# Changing a minibinder against an IstB-like ATP binding protein

The target was the IstB-like ATP binding protein of Alicyclobacillus macrosporangiidus.

Target sequence: MQAPQRCGASVRVVQTFTHNPRRLKGTVKLELEKSLMRSFSAGNWLNAHHNILITGPTGVGKSYIACALGNFACRQGRTTRYFRTSRIMSELAMARGDGSFQRVLSKLAKTEVLILDDFGLSPLTSNQCTDLMEVIDDRTNAVTIIASRLPIENWYATFEDPTTADAILDRLVHNAYKIRLTGESMRKIRGFLTEDSAETRE

Starting binder: DISASMVYFFIGLLIQSAAWQAGLKKYGDPNDPGYKEYVKEVDKAFQDFVDEVIDIDPKDEKKIKRAARKFKRRIKRLNKKYLEQ

Computed backbone of the complex, before any changes:
């Protein structure tokens, strides 16, 4: 597994808004994909505060895509942070113990793009559910990118506290861009990226 | 299942991100004028690729793949110009 890209600050934000058609709920996959490509290329997803949920089987493609989106945000002058989910939960627990919890929450609330990788790999304890809710609750004007090997419909079962699970997932999933990768999709990505190594040598 | 258009779009994102990293390795400073010029050309190439893919029939995977190969070759030329000199 390759280390994710960390972002330094840089300061240009110029964007054009594109309307999302809210009236077309749960309908046209093709139009959603075109809207997503336009949004990612123009940066509209950053201004619209749409979360991005990337799911699919084990592999490095999800993390790579999440980090590429994070790198794009950094180049647009947006603050971006990457965590494996278990790491951020550990940091929050330590922050409660040393008195820095509110400072850490404030930093995460100000982070314009937060990437949580390996989401759902380990079940969340009741304390971790509470901590995650505090993070998500403060991020109404920010983008959270989730990468998970579990389908979204299986995320609920990874929370020990079902009431908190409902609240968190409602916030993450509402108006989110949902990207489901398959094993075939990931093989296509890998195959294309290595293709020139073979072809060029002939 | 995501479409072929989305698959190749993500391939483009990955190529773009790798190009940014290669440029930073070469130039060392994101404020270097050479790095800024390189990245501007990389970003333009990516945007041209996305604009092309959006207009291609999502079922025409061969045409989409051809657009992606064109983008990849354009990045190779930029790398030769900016990173190997």
């Amino acid at each position: 597994m390759q280390a994710p890209q960390r972002c330094g600050a840089s300061v240009r934000v110029v964007q054009t808004f594109t309307h999302n058609p809210r009236r077309l709920k749960g309908t046209v996959k093709l139009e959603l994909e075109k809207s997503l490509m336009r949004s990612f290329s123009a940066g509209n997803w950053l201004n619209a505060h749409h979360n991005i949920l990337i799911t699919g089987p084990t592999g490095v493609g999800k993390s790579y895509i999440a980090c590429a989106l994070g790198n794009f945000a950094c180049r647009q002058g947006r603050t971006t942070r990457y965590f494996r989910t278990s790491r951020i939960m550990s940091e929050l627990a330590m922050a409660r113990g040393d008195g820095s919890f509110q400072r850490v929450l404030s930093k995460l609330a100000k982070t314009e793009v937060l990437i949580l990788d390996d989401f759902g790999l380990s079940p969340l304890t009741s304390n971790q559910c509470t901590d995650l809710m505090e993070v998500i609750d403060d991020r109404t004007n920010a983008v959270t990118i989730i990468a998970s090997r579990l389908p979204i419909e299986n995320w609920y079962a990874t929370f020990e506290d079902p009431t908190t699970a409902d609240a968190i997932l409602d916030r993450l999933v509402h108006n989110a861009y949902k990207i489901r990768l398959t094993g075939e999709s990931m093989r296509k990505i890998r195959g294309f990226l290595t293709e020139d190594s073979a072809e060029t040598r002939e | 299942d995501i479409s072929a258009s989305m698959v190749y779009f993500f391939i483009g994102l990955l190529i773009q991100s790798a190009a940014w990293q290669a440029g930073l390795k070469k130039y060392g400073d994101p404020n270097d004028p050479g790095y800024k010029e390189y990245v501007k050309e990389v970003d333009k190439a990516f945007q041209d690729f996305v604009d092309e893919v959006i207009d291609i029939d999502p079922k025409d995977e061969k045409k989409i793949k051809r657009a992606a190969r064109k983008f990849k070759r354009r990045i190779k030329r930029l790398n030769k110009k900016y990173l190997e000199q």

All structures and binding outcomes here are a model's predictions, not measurements.

## Mutant 1

V39Y changed a valine against the target's Arg75, and I54K an isoleucine against its Met37 and Arg38. By the model, binding became less likely. Tyr39 still met Arg75, but binder Asp43 lost its salt bridge there. Lys54 left Met37 and put positive charge near Arg38, probably an unfavorable pairing.

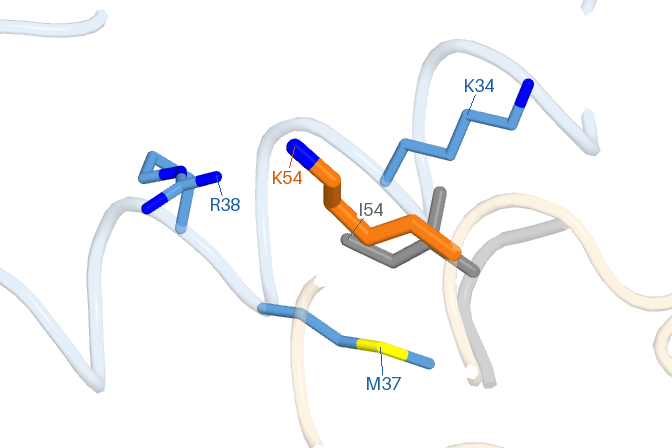
I54K beside target Lys34, Met37 and Arg38, with the old side chain gray, the new one orange and the target blue. Throughout, dashed lines are the polar contacts of just the one model drawn; the description keeps to bonds found in a majority of the models.

## Mutant 2

Y8F, R69K and K72P changed three residues on the target's Phe192; Arg69 also paired with its Glu199, and Lys72 hydrogen-bonded to the Phe192 backbone. The model rated this mutant less likely to bind. Only the hydrogen bond went missing among those contacts, and proline may also have strained the third helix.

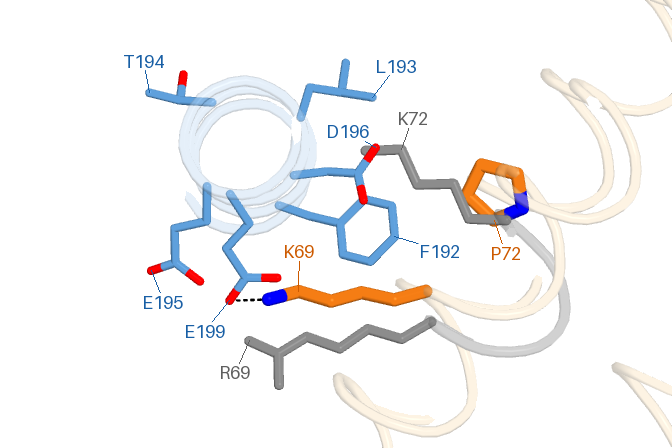
R69K and K72P near target Phe192 and Glu199.

## Mutant 3

D1S replaced an aspartate touching the target's Lys29 and Thr182, while I15L changed a residue on its Leu193. Binding was predicted to be more likely, making this the baseline. Ser1 only grazed the target and Leu15 kept Leu193. Binder Leu13 and Leu14 gained target Ala68 and Ile65, respectively, suggesting a better-seated first helix.

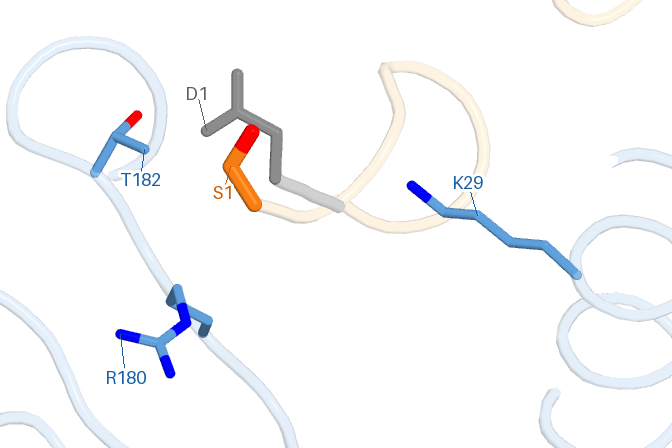
D1S near target Lys29, Arg180 and Thr182.

## Mutant 4

F10L removed a ring lying against the target's Phe40, Ile65 and Ile179; Q21M changed a residue brushing its Asn71. The predicted likelihood of binding hardly moved, so the baseline stayed. Leu10 lost Phe40 but held both isoleucines, apparently enough hydrophobic contact. Met21 remained peripheral.

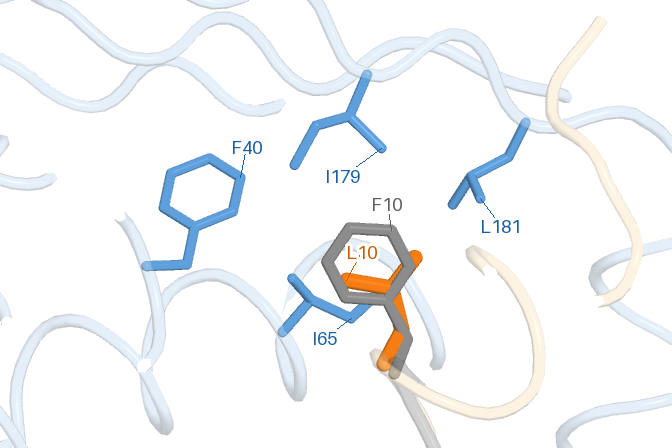
F10L among target Phe40, Ile65 and Ile179.

## Mutant 5

S1A changed the loosely engaged first residue, and L13P a leucine on the target's Ala68 and Leu69. The model found binding far less likely. The pose shifted, Ala1 barely reached target Arg180, and Pro13 made no stable contact. Lacking a backbone amide hydrogen, proline probably disrupted the main binding helix.

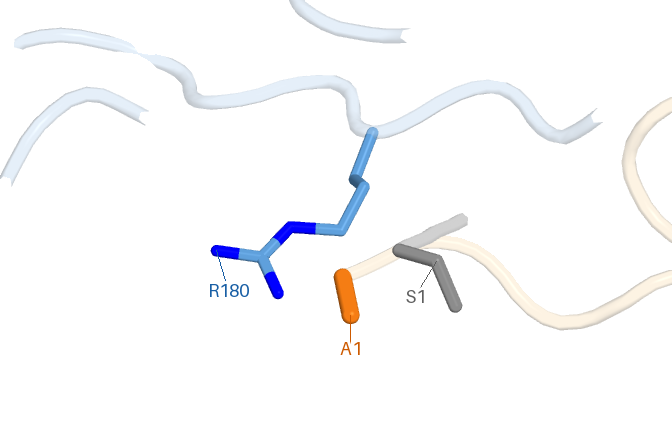
S1A near target Arg180, with the old binder laid onto the new pose.

## Mutant 6

S17I enlarged a serine against the target's Ala68, and Q21S shortened the glutamine skimming its Asn71. This pair was less likely to bind, by the model. Ile17 met target Asn71 and Phe72 instead, and Ser21 lost touch. The branched isoleucine may have been too bulky to settle over Ala68.

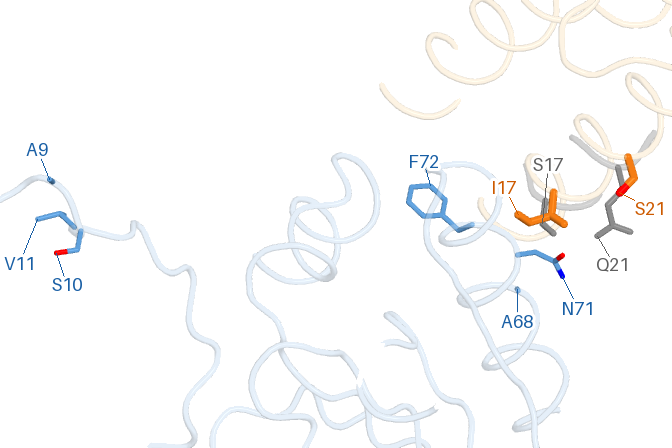
S17I and Q21S near target Ala68, Asn71 and Phe72.

## Mutant 7

I2T, I11V and K65M changed residues that touched, respectively, the target's Leu181, its Ile189 and Phe192, and Phe192 alone. The model judged binding about equally likely, and the baseline stood. Val11 kept both partners, while Thr2 left Leu181 and Met65 loosened, suggesting some latitude at all three positions.

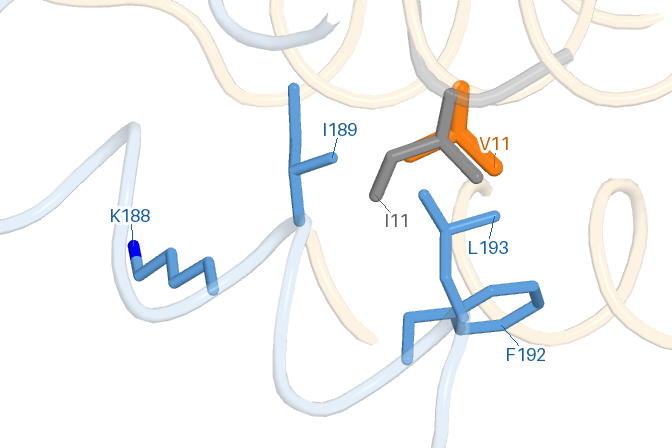
I11V against target Ile189 and Phe192.

## Mutant 8

F10M replaced the ring on the target's Phe40, Ile65 and Ile179, L15S the leucine on its Leu193, and K76R a lysine paired with its Glu199. Predicted chances of binding fell. Arg76 kept the salt bridge, but Met10 and Ser15 made only glancing contacts, so thinner hydrophobic packing was the likely cause.

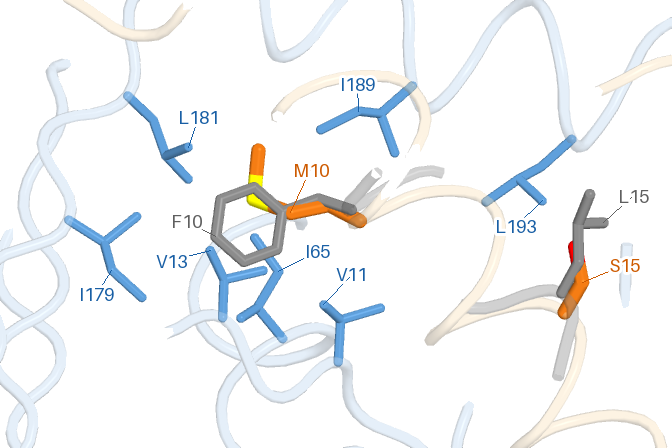
F10M and L15S near target Ile65, Ile179 and Leu193.

## Mutant 9

L14H changed a leucine among the target's Tyr64, Ile65 and Leu193. Alongside came E61D, at a salt bridge to its Lys188, and K72F, at the hydrogen bond to its Phe192 backbone. The model considered binding less likely. The pose shifted; Asp61 kept its bridge, but Phe72 lost the hydrogen bond. His14 bonded to Tyr64 while leaving Ile65 and Leu193, perhaps too polar for that patch.

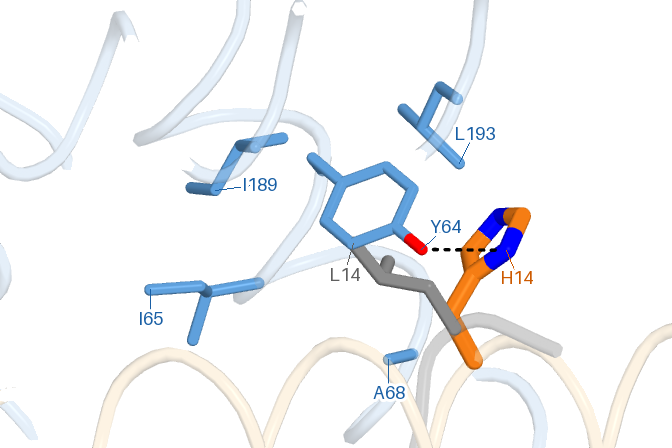
L14H among target Tyr64, Ile65 and Leu193.

## Mutant 10

V39T and V50A changed valines on the target's Arg75 and Ser41, and K72L replaced the lysine bonded to its Phe192 backbone. This mutant was more likely to bind, by the model, and became the baseline. Thr39 stayed on Arg75, Ala50 drew back, and Leu72 packed against target Phe192 and Asp196. Binder Ile2 and Ser5 gained target Ile179 and Met37, respectively, though the contacts singled out no one change.

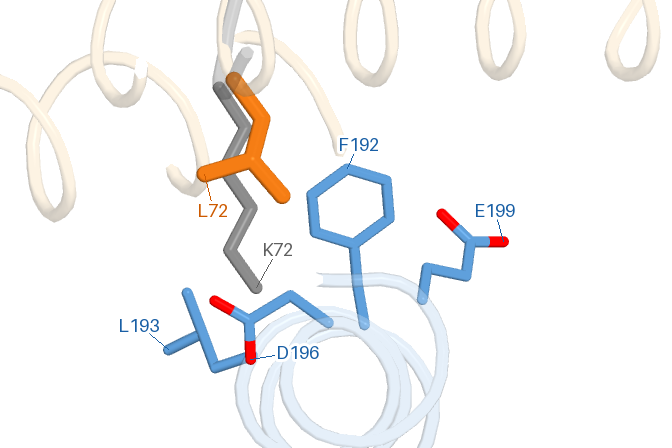
K72L beside target Phe192 and Asp196.

## Mutant 11

S5N changed a serine on the target's Met37, Q16R a glutamine without a steady partner, and L72K the leucine on its Phe192 and Asp196. The model rated binding more likely, and all three changes entered the baseline. Asn5 kept Met37, Arg16 reached target Phe72, and Lys72 recovered its hydrogen bond. Binder Asp55 also formed salt bridges with target Lys34 and Arg38, and binder Gln47 bonded to target Ser41. This broader interface plausibly helped.

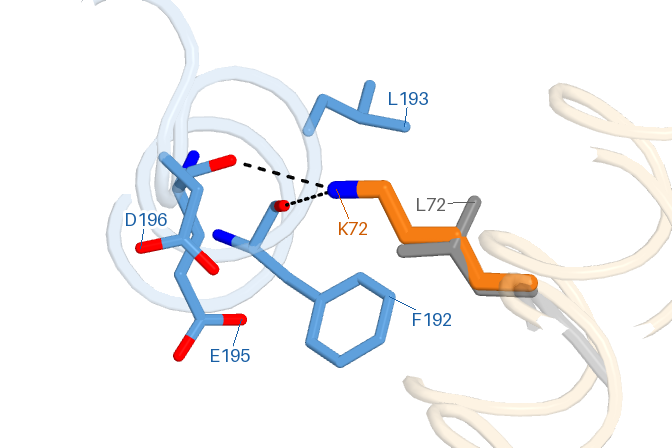
L72K beside target Phe192 and Asp196.

## Mutant 12

F9W enlarged a ring on the target's Met37, Phe40 and Ser41, and K65Y changed a lysine on its Phe192. Binding came out less likely in the model. Trp9 kept its partners, and Tyr65 added a hydrogen bond to target Glu195. However, binder Asn5 left Met37 and binder Phe46 and Gln47 left Ser41, possibly crowded out by tryptophan.

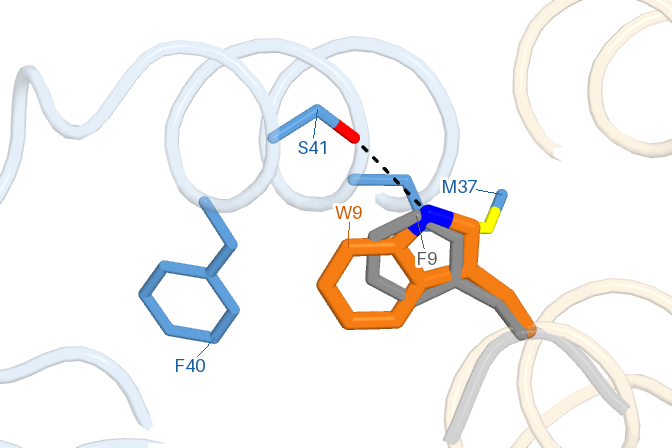
F9W against target Met37, Phe40 and Ser41.

## Mutant 13

L13K changed a leucine grazing the target's Ala68 and Leu69, L14F one on its Tyr64, and I54L an isoleucine on its Lys34, Met37 and Arg38. The predicted likelihood of binding dropped sharply. Lys13 bonded to the target's Phe40 backbone, Phe14 added target Leu193, and Leu54 lost Arg38. Binder Ser17 left Ala68. Charge in hydrophobic surroundings, with extra bulk next door, may have unsettled the helix.

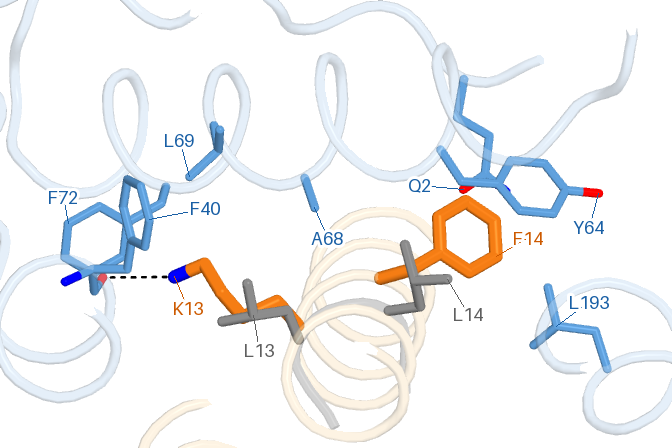
L13K and L14F near target Phe40, Tyr64, Ala68 and Leu193.

## Mutant 14

R16L, T39Q and A68I changed residues resting on the target's Phe72, Arg75 and Phe192, respectively. By the model, this mutant was far less likely to bind. Leu16 and Gln39 barely reached their partners. Ile68 stayed on Phe192, but binder Lys65 lost it, perhaps displaced by the added bulk. The changes' separate costs remained unresolved.

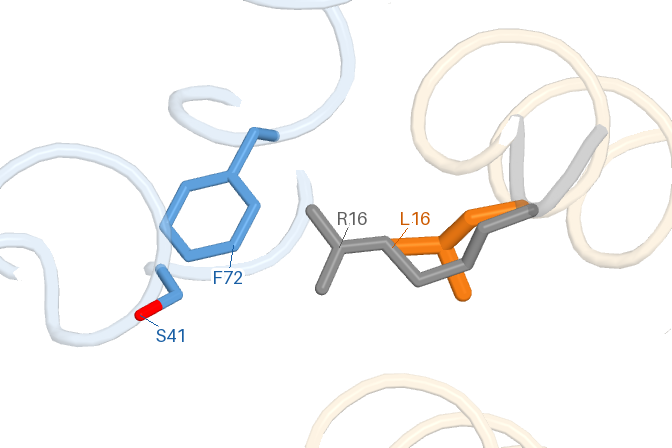
R16L near target Ser41 and Phe72.

## Mutant 15

V7I enlarged a valine on the target's Ser185 and Lys188, while W20Y replaced a tryptophan spanning its Asn71, Phe72 and Arg75. The model gave lower chances of binding. Ile7 kept both partners, but Tyr20 held only Arg75, its smaller ring presumably covering too little surface.

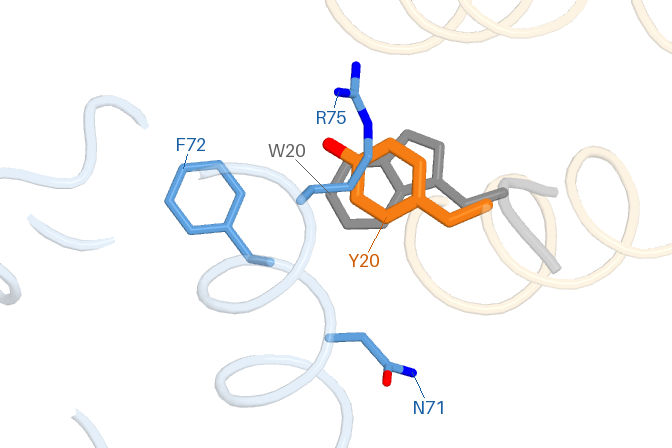
W20Y beside target Asn71, Phe72 and Arg75.

## Mutant 16

L14W changed the leucine on the target's Tyr64, and R16M the arginine on its Phe72. Binding was predicted to be less likely. Met16 kept Phe72, though without a charge to attract the ring. Trp14 added target Ala68 and Leu193 just as binder Ser17 and Leu15 lost them, suggesting that it displaced its neighbors.

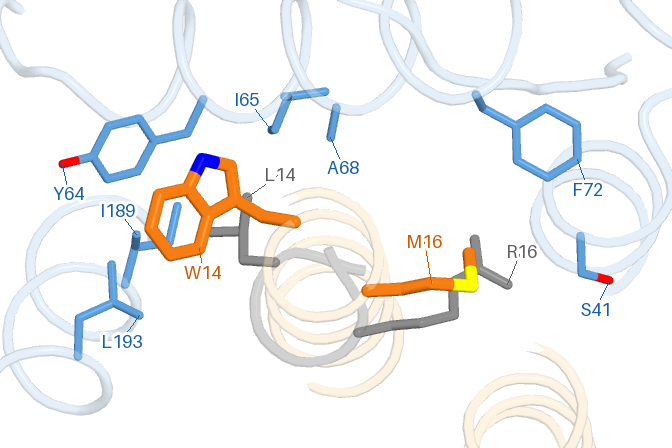
L14W and R16M near target Tyr64, Ala68, Phe72 and Leu193.

## What the target wants

The best design was mutant 11, carrying D1S, S5N, I15L, Q16R, V39T and V50A. By the model, it was far more likely to bind than the starting binder, with a confidently predicted interface.

Final binder: SISANMVYFFIGLLLRSAAWQAGLKKYGDPNDPGYKEYTKEVDKAFQDFADEVIDIDPKDEKKIKRAARKFKRRIKRLNKKYLEQ

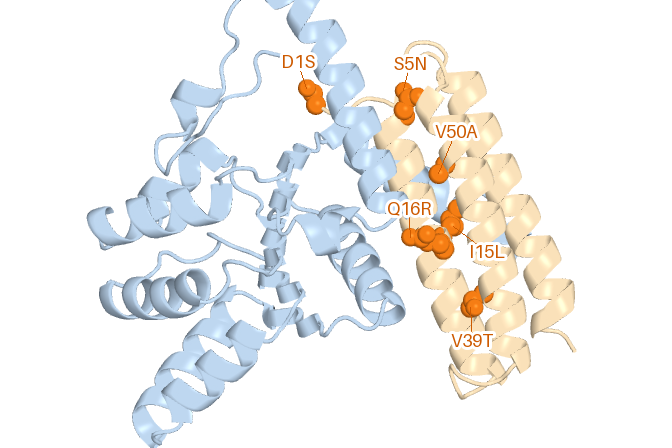
The final complex, with the target pale blue, the binder pale orange and side chains differing from the start as orange spheres.

The predictions favored an unbroken first helix with a hydrophobic face: binder Phe9 on target Met37 and Phe40, Phe or Leu at 10, Ile or Val at 11, and leucines at 13, 14 and 15. Further along, they favored Arg16 on target Phe72, a small Ser17 over target Ala68, and the broad ring of Trp20.

Around that core, the preferred design set acids against target bases: Asp43 with Arg75, Asp55 with Lys34 and Arg38, and Glu61 with Lys188. Binder Tyr8, Ala68 and the third helix's long basic side chains enclosed target Phe192, with lysine or leucine workable at binder position 72.

The predictions argued against helical prolines, lysine at binder position 13 or 54, aromatic rings at 14, and extra bulk at 9, 17 or 68. Since every mutant combined changes, these preferences remain inferences.